Editing an antibody Fv against a DUF3828 protein

The target is a DUF3828 domain-containing protein from Hyphomicrobiales.

Target sequence: MNWIGPVIGGALFVAGLLTSAGPGLAAGSDDGFATFWTQFKAAVGKSDQKAVSDMIKYPVLYQDLRRAAEFPVIWKGAFRPAHRACLAKQKPVKDTSPKGVVTYSAFCDSIIYSFAKDESGWKLTDFGVDD

Starting Fv, numbered sequentially along each chain: VH: QVQLVQSGAELKKPGASVKLSCKASGYTFTDNYMSWVKQATGQGLEWIGEIFPETGIAYYNEKFKGRATLTADKSTSTAYMELRSLRSEDSAVYFCARSIGPSAPDIWGTGTTVTVSS VL: DIQMTQSPSSLSASVGDRVTITCKASDHVRKFVAWYQQKPGQAPRLLISGASKLETGVPSRFSGSGTGKDYTLTISSLQPEDFATYYCQQYLEVPLTFGGGTKVEIK

Predicted starting complex, target first:
Amino acid sequence: MNWIGPVIGGALFVAGLLTSAGPGLAAGSDDGFATFWTQFKAAVGKSDQKAVSDMIKYPVLYQDLRRAAEFPVIWKGAFRPAHRACLAKQKPVKDTSPKGVVTYSAFCDSIIYSFAKDESGWKLTDFGVDD
Amino acid sequence: QVQLVQSGAELKKPGASVKLSCKASGYTFTDNYMSWVKQATGQGLEWIGEIFPETGIAYYNEKFKGRATLTADKSTSTAYMELRSLRSEDSAVYFCARSIGPSAPDIWGTGTTVTVSS
Amino acid sequence: DIQMTQSPSSLSASVGDRVTITCKASDHVRKFVAWYQQKPGQAPRLLISGASKLETGVPSRFSGSGTGKDYTLTISSLQPEDFATYYCQQYLEVPLTFGGGTKVEIK
């Protein structure tokens, strides 16, 4: 089950964390994806590789099973300038499995970026090839 | 052709440290994990850890509880495993093995024998 | 940690026999399973990766199968040179873990 698996970066609500506690969390609602997506696009747009890697659920399939140590391979192949520009414009498609599992997918240049939520929040969980 | 050349046999006393080397040739050293595997005489295989040389990031078996340190020198294509606070149960053959990505180790060195005796 | 329970621990068989060695993972390993052959005094040799992918140079009498937690190495017609110890390994999650080994003896 590649796309169930689940790191979030402390984001709270899209309405901006005005609150003092500014805690990081993905409170475990499928509605939290919009906040995550905004943060993910921002990290990708700034080429913030550490932030992008922290938003990936390892181990992850990208051409082969990848652990966090191999993030440079993922960045070079799946986050080229054209991919980053495409992701900035993407509107991920929501899907719900028969078991009620929610995923989101974005498609850029033959790569399917799949997102799912675990106990730590939303994560990029799979890099597929579209056909 | 891919080769992994391991350092020679070591004789150590309890409490000492040992640093084993594994020099790689015939492939892109930085893009592949190097694993280390222990095999005591007549025993099975025990994974110690692996290092990705490009990033220097290593993963460890908790049984070695910080006694093992994996490093890699990209300029010489050489991986190292240091084992500290040696005990008699550390007497074993130690293999290095290359993996393509986190795939299973596919090319193995011939092993380095470490003997720990008082 | 994912544990690999390998069986049998040893077996004896005749040349030409079909030999089956099994490995059960304590959790789903999604076919990230390898099989190794080791002869005395030698390093292990990778036979199978990805549960079923035969590695280059490995004789076609070796095959692997399995899904989920249950994996099998089969030698379809045992040869004298197949006397060795065989190990499974999961490589889905760190720490990578090996099965306890199966010593295959030829009668």
């Amino acid at each position: 089950m590649n796309w169930i698996g689940p790191v979030i970066g402390g984001a709270l609500f899209v309405a901006g964390l005005l609150t003092s506690a500014g805690p990081g969390l993905a409170a475990g609602s499928d509605d939290g994806f919009a906040t995550f997506w905004t943060q993910f696009k921002a990290a990708v747009g700034k080429s913030d590789q550490k932030a992008v890697s922290d938003m990936i659920k390892y181990p992850v399939l990208y051409q082969d099973l990848r652990r966090a140590a191999e993030f440079p391979v993922i960045w070079k192949g799946a986050f080229r300038p054209a991919h980053r520009a495409c992701l900035a414009k993407q509107k991920p498609v929501k899907d719900t499995s028969p078991k009620g599992v929610v995923t989101y997918s974005a498609f850029c240049d033959s790569i399917i970026y799949s997102f799912a939520k675990d106990e730590s929040g939303w994560k990029l969980t799979d890099f597929g090839v579209d056909d | 052709q891919v080769q992994l050349v391991q350092s020679g046999a070591e004789l150590k006393k309890p409490g000492a440290s040992v640093k084993l080397s594994c020099k790689a040739s015939g492939y892109t050293f930085t893009d592949n994990y190097m694993s280390w595997v222990k095999q005591a005489t007549g025993q099975g295989l025990e994974w110690i850890g692996e290092i990705f040389p490009e990033t220097g990031i290593a993963y460890y078996n908790e049984k070695f509880k910080g006694r093992a340190t994996l490093t890699a020198d990209k300029s010489t294509s050489t991986a190292y495993m240091e084992l500290r606070s040696l005990r008699s149960e550390d007497s074993a053959v130690y293999f290095c093995a290359r993996s393509i990505g986190p795939s299973a180790p596919d090319i193995w060195g011939t092993g380095t024998t470490v003997t720990v005796s008082s | 940690d994912i544990q690999m329970t390998q069986s049998p621990s040893s077996l004896s068989a005749s040349v030409g026999d079909r030999v089956t060695i099994t490995c059960k993972a304590s959790d789903h390993v999604r076919k990230f399973v390898a099989w190794y052959q080791q002869k005395p005094g030698q390093a292990p040799r990778l036979l199978i990766s990805g549960a079923s992918k035969l590695e280059t140079g490995v004789p076609s009498r070796f095959s692997g199968s399995g899904t989920g937690k249950d994996y099998t190495l089969t030698i379809s017609s045992l040869q004298p040179e197949d006397f060795a110890t065989y190990y499974c390994q999961q490589y889905l999650e760190v720490p990578l873990t090996f099965g306890g080994g199966t010593k295959v003896e030829i009668k």

All the structures and outcomes described here are computed predictions, not measurements.

1. What does VH P102A do in CDR-H3, where the proline rests against target R66? The mutant is a better predicted binder and becomes the template, the design on which further edits are made. Alanine packs against target L65 and R67 and forms a backbone-to-backbone hydrogen bond with L65. Unlike proline, it has a backbone NH and no constraining ring, which probably lets the two loops pair.

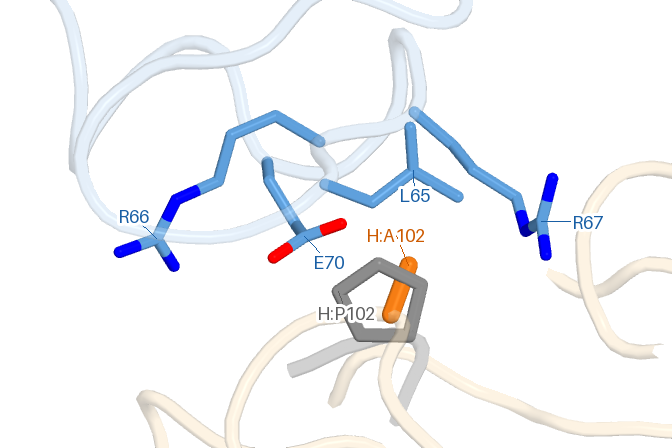
VH P102A, with the old side chain in gray, the new one in orange, and target L65, R66, R67 and E70 in blue. Only one of the repeated predictions is pictured each time, with dashes for its possible hydrogen bonds; a bond that most other predictions lack is treated as absent in the text.

2. VH Y33 in CDR-H1 lies against target A69 and E70 and hydrogen-bonds to E70, so how does Y33S fare? It is a poorer predicted binder, and the tyrosine stays. Serine makes no lasting contact with the target. It keeps a hydroxyl, but is probably too short to reach E70 or replace the ring's packing.

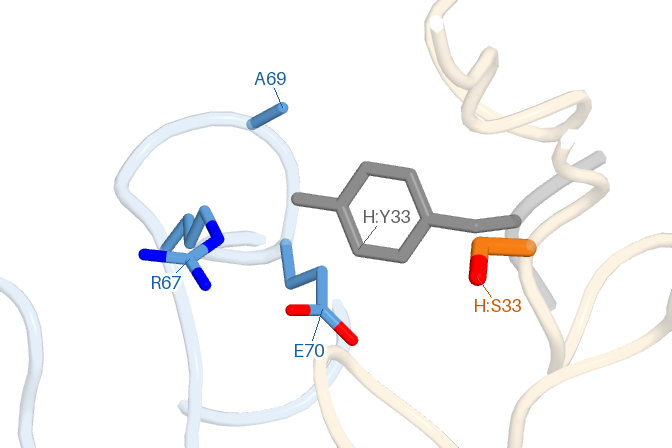
VH Y33S beside target R67, A69 and E70.

3. What comes of VL Y91M, at a CDR-L3 position whose backbone hydrogen-bonds to target R67? This is about as good a predicted binder as the template, which stays unchanged. Methionine only grazes target L65 and R67, and R67 also loses its hydrogen bond to the VL L92 backbone and its packing with VH A102. The contacts do not explain why these losses cost so little.

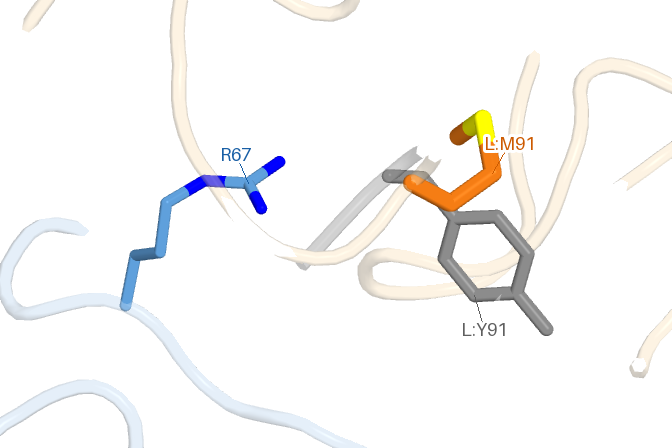
VL Y91M next to target R67.

4. VH G101 in CDR-H3 only brushes target L65, R66 and E70, so what happens with G101Y? The result is a better predicted binder, and the edit joins VH P102A in the template. Tyrosine lies against target Q63, D64 and R66, while neighboring VH A102 gains packing with R66. The ring likely covers a stretch of target loop that glycine leaves bare.

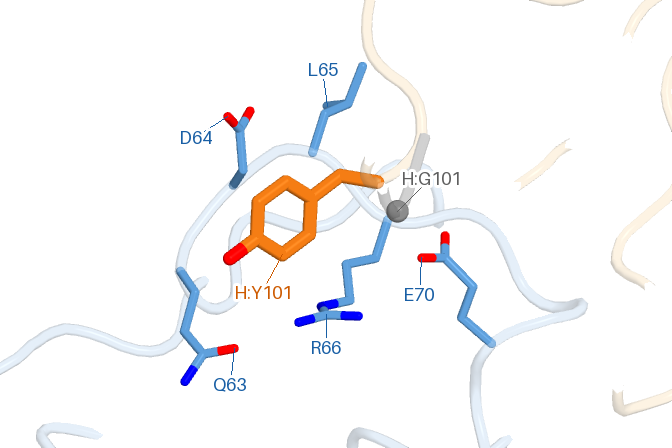
VH G101Y with target Q63, D64, L65, R66 and E70.

5. What is the effect of VL E55Q, which removes a charge from a CDR-L2 residue with no stable target contact? The mutant is a comparable predicted binder, and the edit is not kept. Glutamine does not engage the target either, so the position is probably too distant for this change to matter.

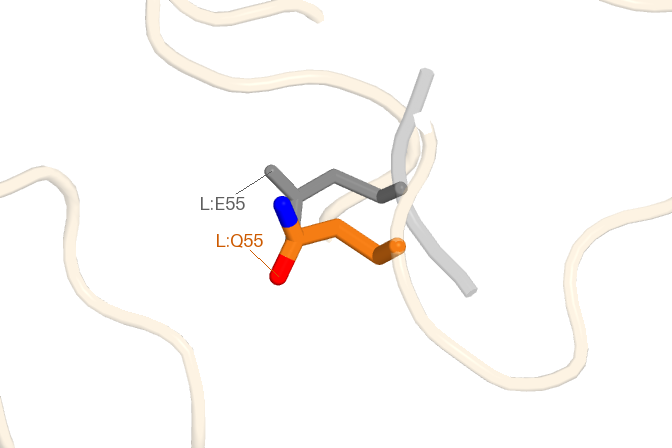
VL E55Q, with no target residue near enough to be drawn.

6. In the template, VL L92 of CDR-L3 hydrogen-bonds to target R67 through its backbone, so how does L92F compare? It is a far poorer predicted binder, and leucine remains. Phenylalanine keeps that bond and reaches target P59, but VH Y101 loses its hold on target Q63. The larger ring may shift how the Fv sits, so an added contact need not be a net gain.

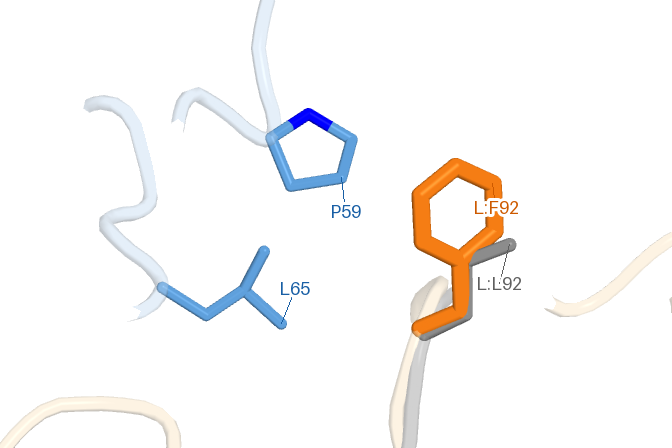
VL L92F near target P59 and L65.

7. What happens when VH Y101K puts lysine in place of the ring lying against target Q63, D64 and R66? A far poorer predicted binder results, so the template stands. Lysine still meets target D64 and R66 but not Q63. VH A102 also loses its packing with target R66, while VH Y33 gains some with target R67. The lysine's positive charge sits close to that of R66, and repulsion probably outweighs any attraction to D64.

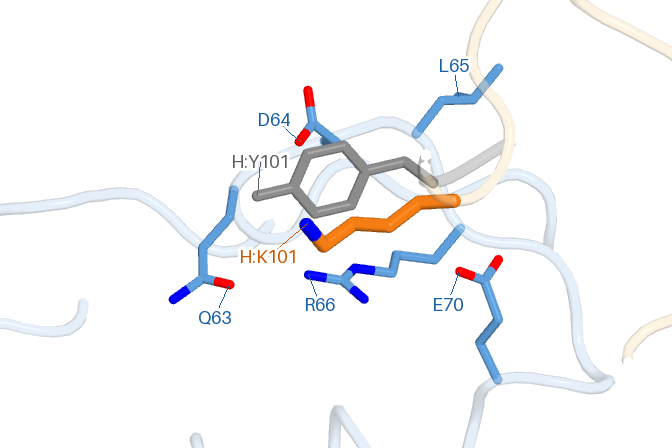
VH Y101K among target Q63, D64, L65, R66 and E70.

8. How about VH Y101M, which offers the same target residues a flexible, uncharged side chain? This mutant is a poorer predicted binder than the template and is set aside. Methionine touches target Q63, D64 and R66 just as tyrosine does, so the partners alone do not explain the drop. A flat, rigid ring may fit them more closely, while the lack of charge may be why methionine costs less than lysine.

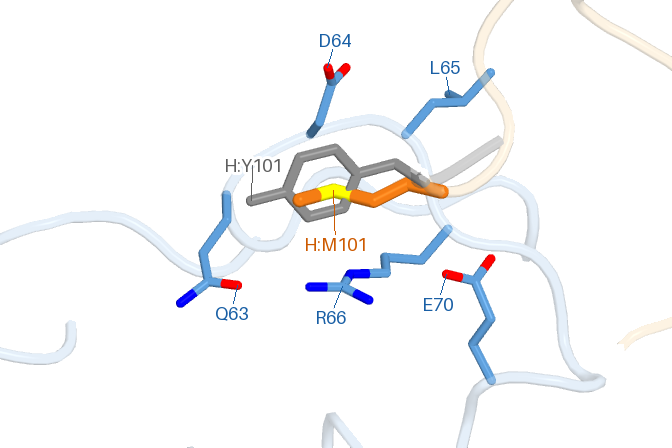
VH Y101M alongside target Q63, D64, L65, R66 and E70.

9. Back at VL Y91, with its backbone hydrogen bond to target R67, what does Y91L do? It gives a poorer predicted binder and is not adopted. That bond survives and VH E54 gains contact with target P72, but CDR-H3 loosens: VH Y101 leaves target Q63, and VH A102 loses its bond to target L65 and its packing with R66. Branched leucine may support CDR-H3 less well than tyrosine or pliable methionine, although the methionine result comes from an earlier template.

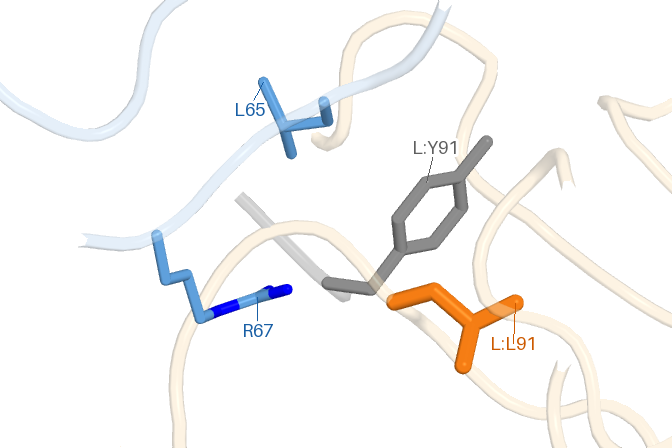
VL Y91L beside target L65 and R67.

10. VL R30 in CDR-L1 makes only glancing contact with target L61, so what follows from R30K? The mutant is neither a better nor a poorer predicted binder to any clear degree, and arginine is retained. Lysine has no persistent target contact, and VL F32 stops packing against L61. This edge of the interface seems to contribute little.

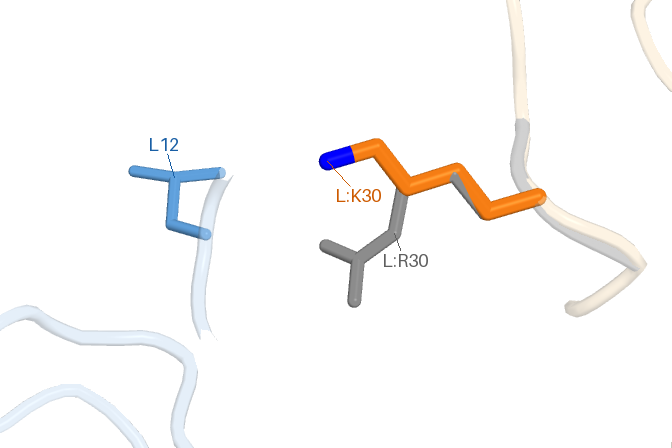
VL R30K with target L12, the old binder overlaid on the new pose.

11. What does VH A102S change, given that the alanine packs against target L65, R66 and R67 and bonds to the L65 backbone? The mutant is a far poorer predicted binder, so alanine stays. Serine merely skims L65 and the backbone bond is gone. VH Y101 also loses target Q63, though VH Y33 gains packing with target A69. A hydroxyl may be costly to bury in this snug spot, unsettling the loop around it.

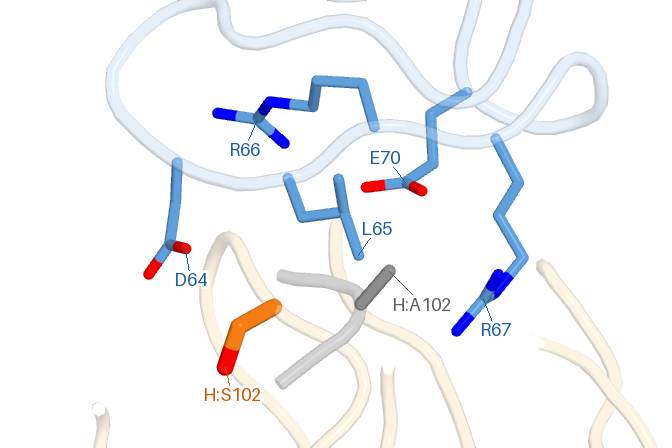
VH A102S with target D64, L65, R66, R67 and E70.

12. VL E93 in CDR-L3 has only faint contact with target R67, so where does E93Q lead? It leads to a far poorer predicted binder, and the template keeps glutamate. Glutamine makes no steady contact, and VH Y33 gains packing with target A69, which hardly explains so large a drop. One possibility is that the negative charge attracts R67 without close contact.

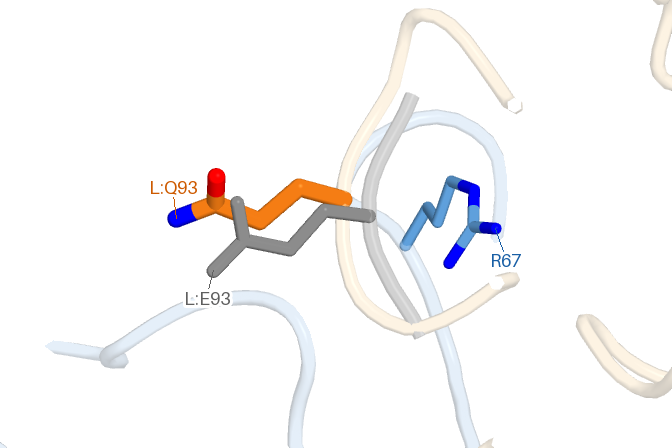
VL E93Q next to target R67.

13. What about VH E54Y, at a CDR-H2 position with no consistent target contact in the template? This is a better predicted binder and becomes the new template. Tyrosine settles against target P72. Aromatic rings often pack favorably against proline, so the edit probably helps by extending the interface along this target helix.

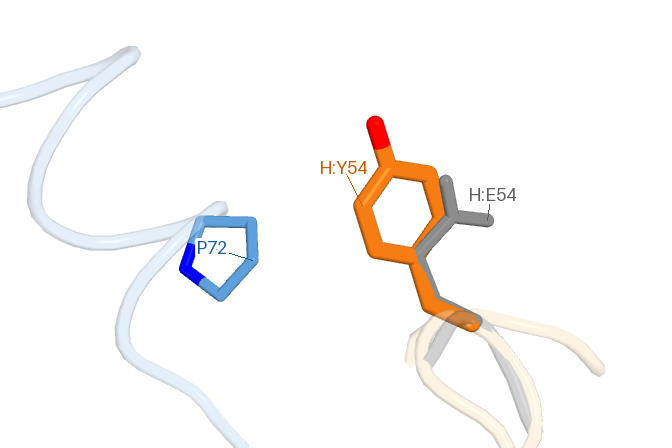
VH E54Y with target P72, the old binder overlaid on the new pose.

14. With VH Y54 resting on target P72, how does Y54W fare? It is a roughly equal predicted binder, and the template keeps tyrosine. Tryptophan covers P72 and also reaches target V73. An aromatic face against the proline appears to supply the benefit, with the extra reach adding little.

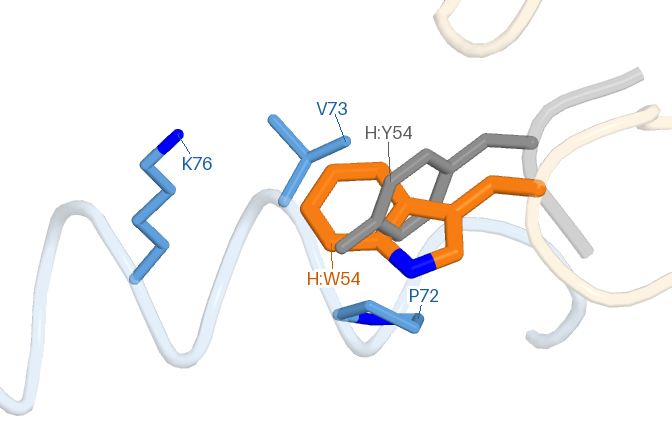
VH Y54W near target P72, V73 and K76.

The best design overall carries VH E54Y/G101Y/P102A and an unchanged VL. It is a far better predicted binder than the starting Fv, although confidence in its modelled interface is only moderate.

Final sequence: VH: QVQLVQSGAELKKPGASVKLSCKASGYTFTDNYMSWVKQATGQGLEWIGEIFPYTGIAYYNEKFKGRATLTADKSTSTAYMELRSLRSEDSAVYFCARSIYASAPDIWGTGTTVTVSS VL: DIQMTQSPSSLSASVGDRVTITCKASDHVRKFVAWYQQKPGQAPRLLISGASKLETGVPSRFSGSGTGKDYTLTISSLQPEDFATYYCQQYLEVPLTFGGGTKVEIK

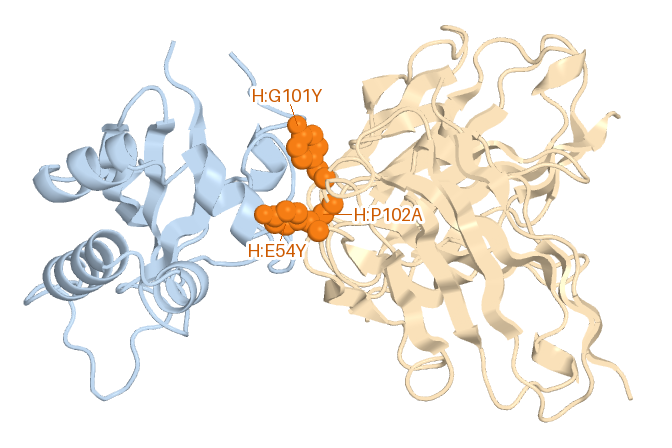
The whole final complex, with the target in pale blue, the binder in pale orange and the side chains from VH E54Y/G101Y/P102A as orange spheres.

The predictions favor a binder that follows the target loop from Q63 to E70 and reaches the helix at P72. In CDR-H3, they prefer tyrosine at VH 101 to cover target Q63, D64 and R66, and small, nonpolar alanine at VH 102 to pair with the target L65 backbone. They also favor tyrosine at VH 33, long enough to bond with target E70, and an aromatic ring at VH 54 against target P72.

Target R67 is held by a salt bridge from VH E50, backbone hydrogen bonds from VL Y91 and L92, and packing from VH Y59, VH A102 and VL V94, with an acidic side chain preferred nearby at VL 93. VH F52, T55, I57 and Y59 surround target A69, and VL F32 meets target L65. VH 50, 52, 55, 57 and 59 and VL 32 and 94 are never edited here, so their importance is inferred from modelled contacts alone.

The predictions argue against positive charge at VH 101 beside target R66, and less strongly against methionine there. They also disfavor proline or serine at VH 102, shortening VH Y33 to serine, leucine at VL 91, phenylalanine at VL 92 and neutral glutamine at VL 93. Those CDR-L3 side chains deserve care even though their direct contact with the target looks slight.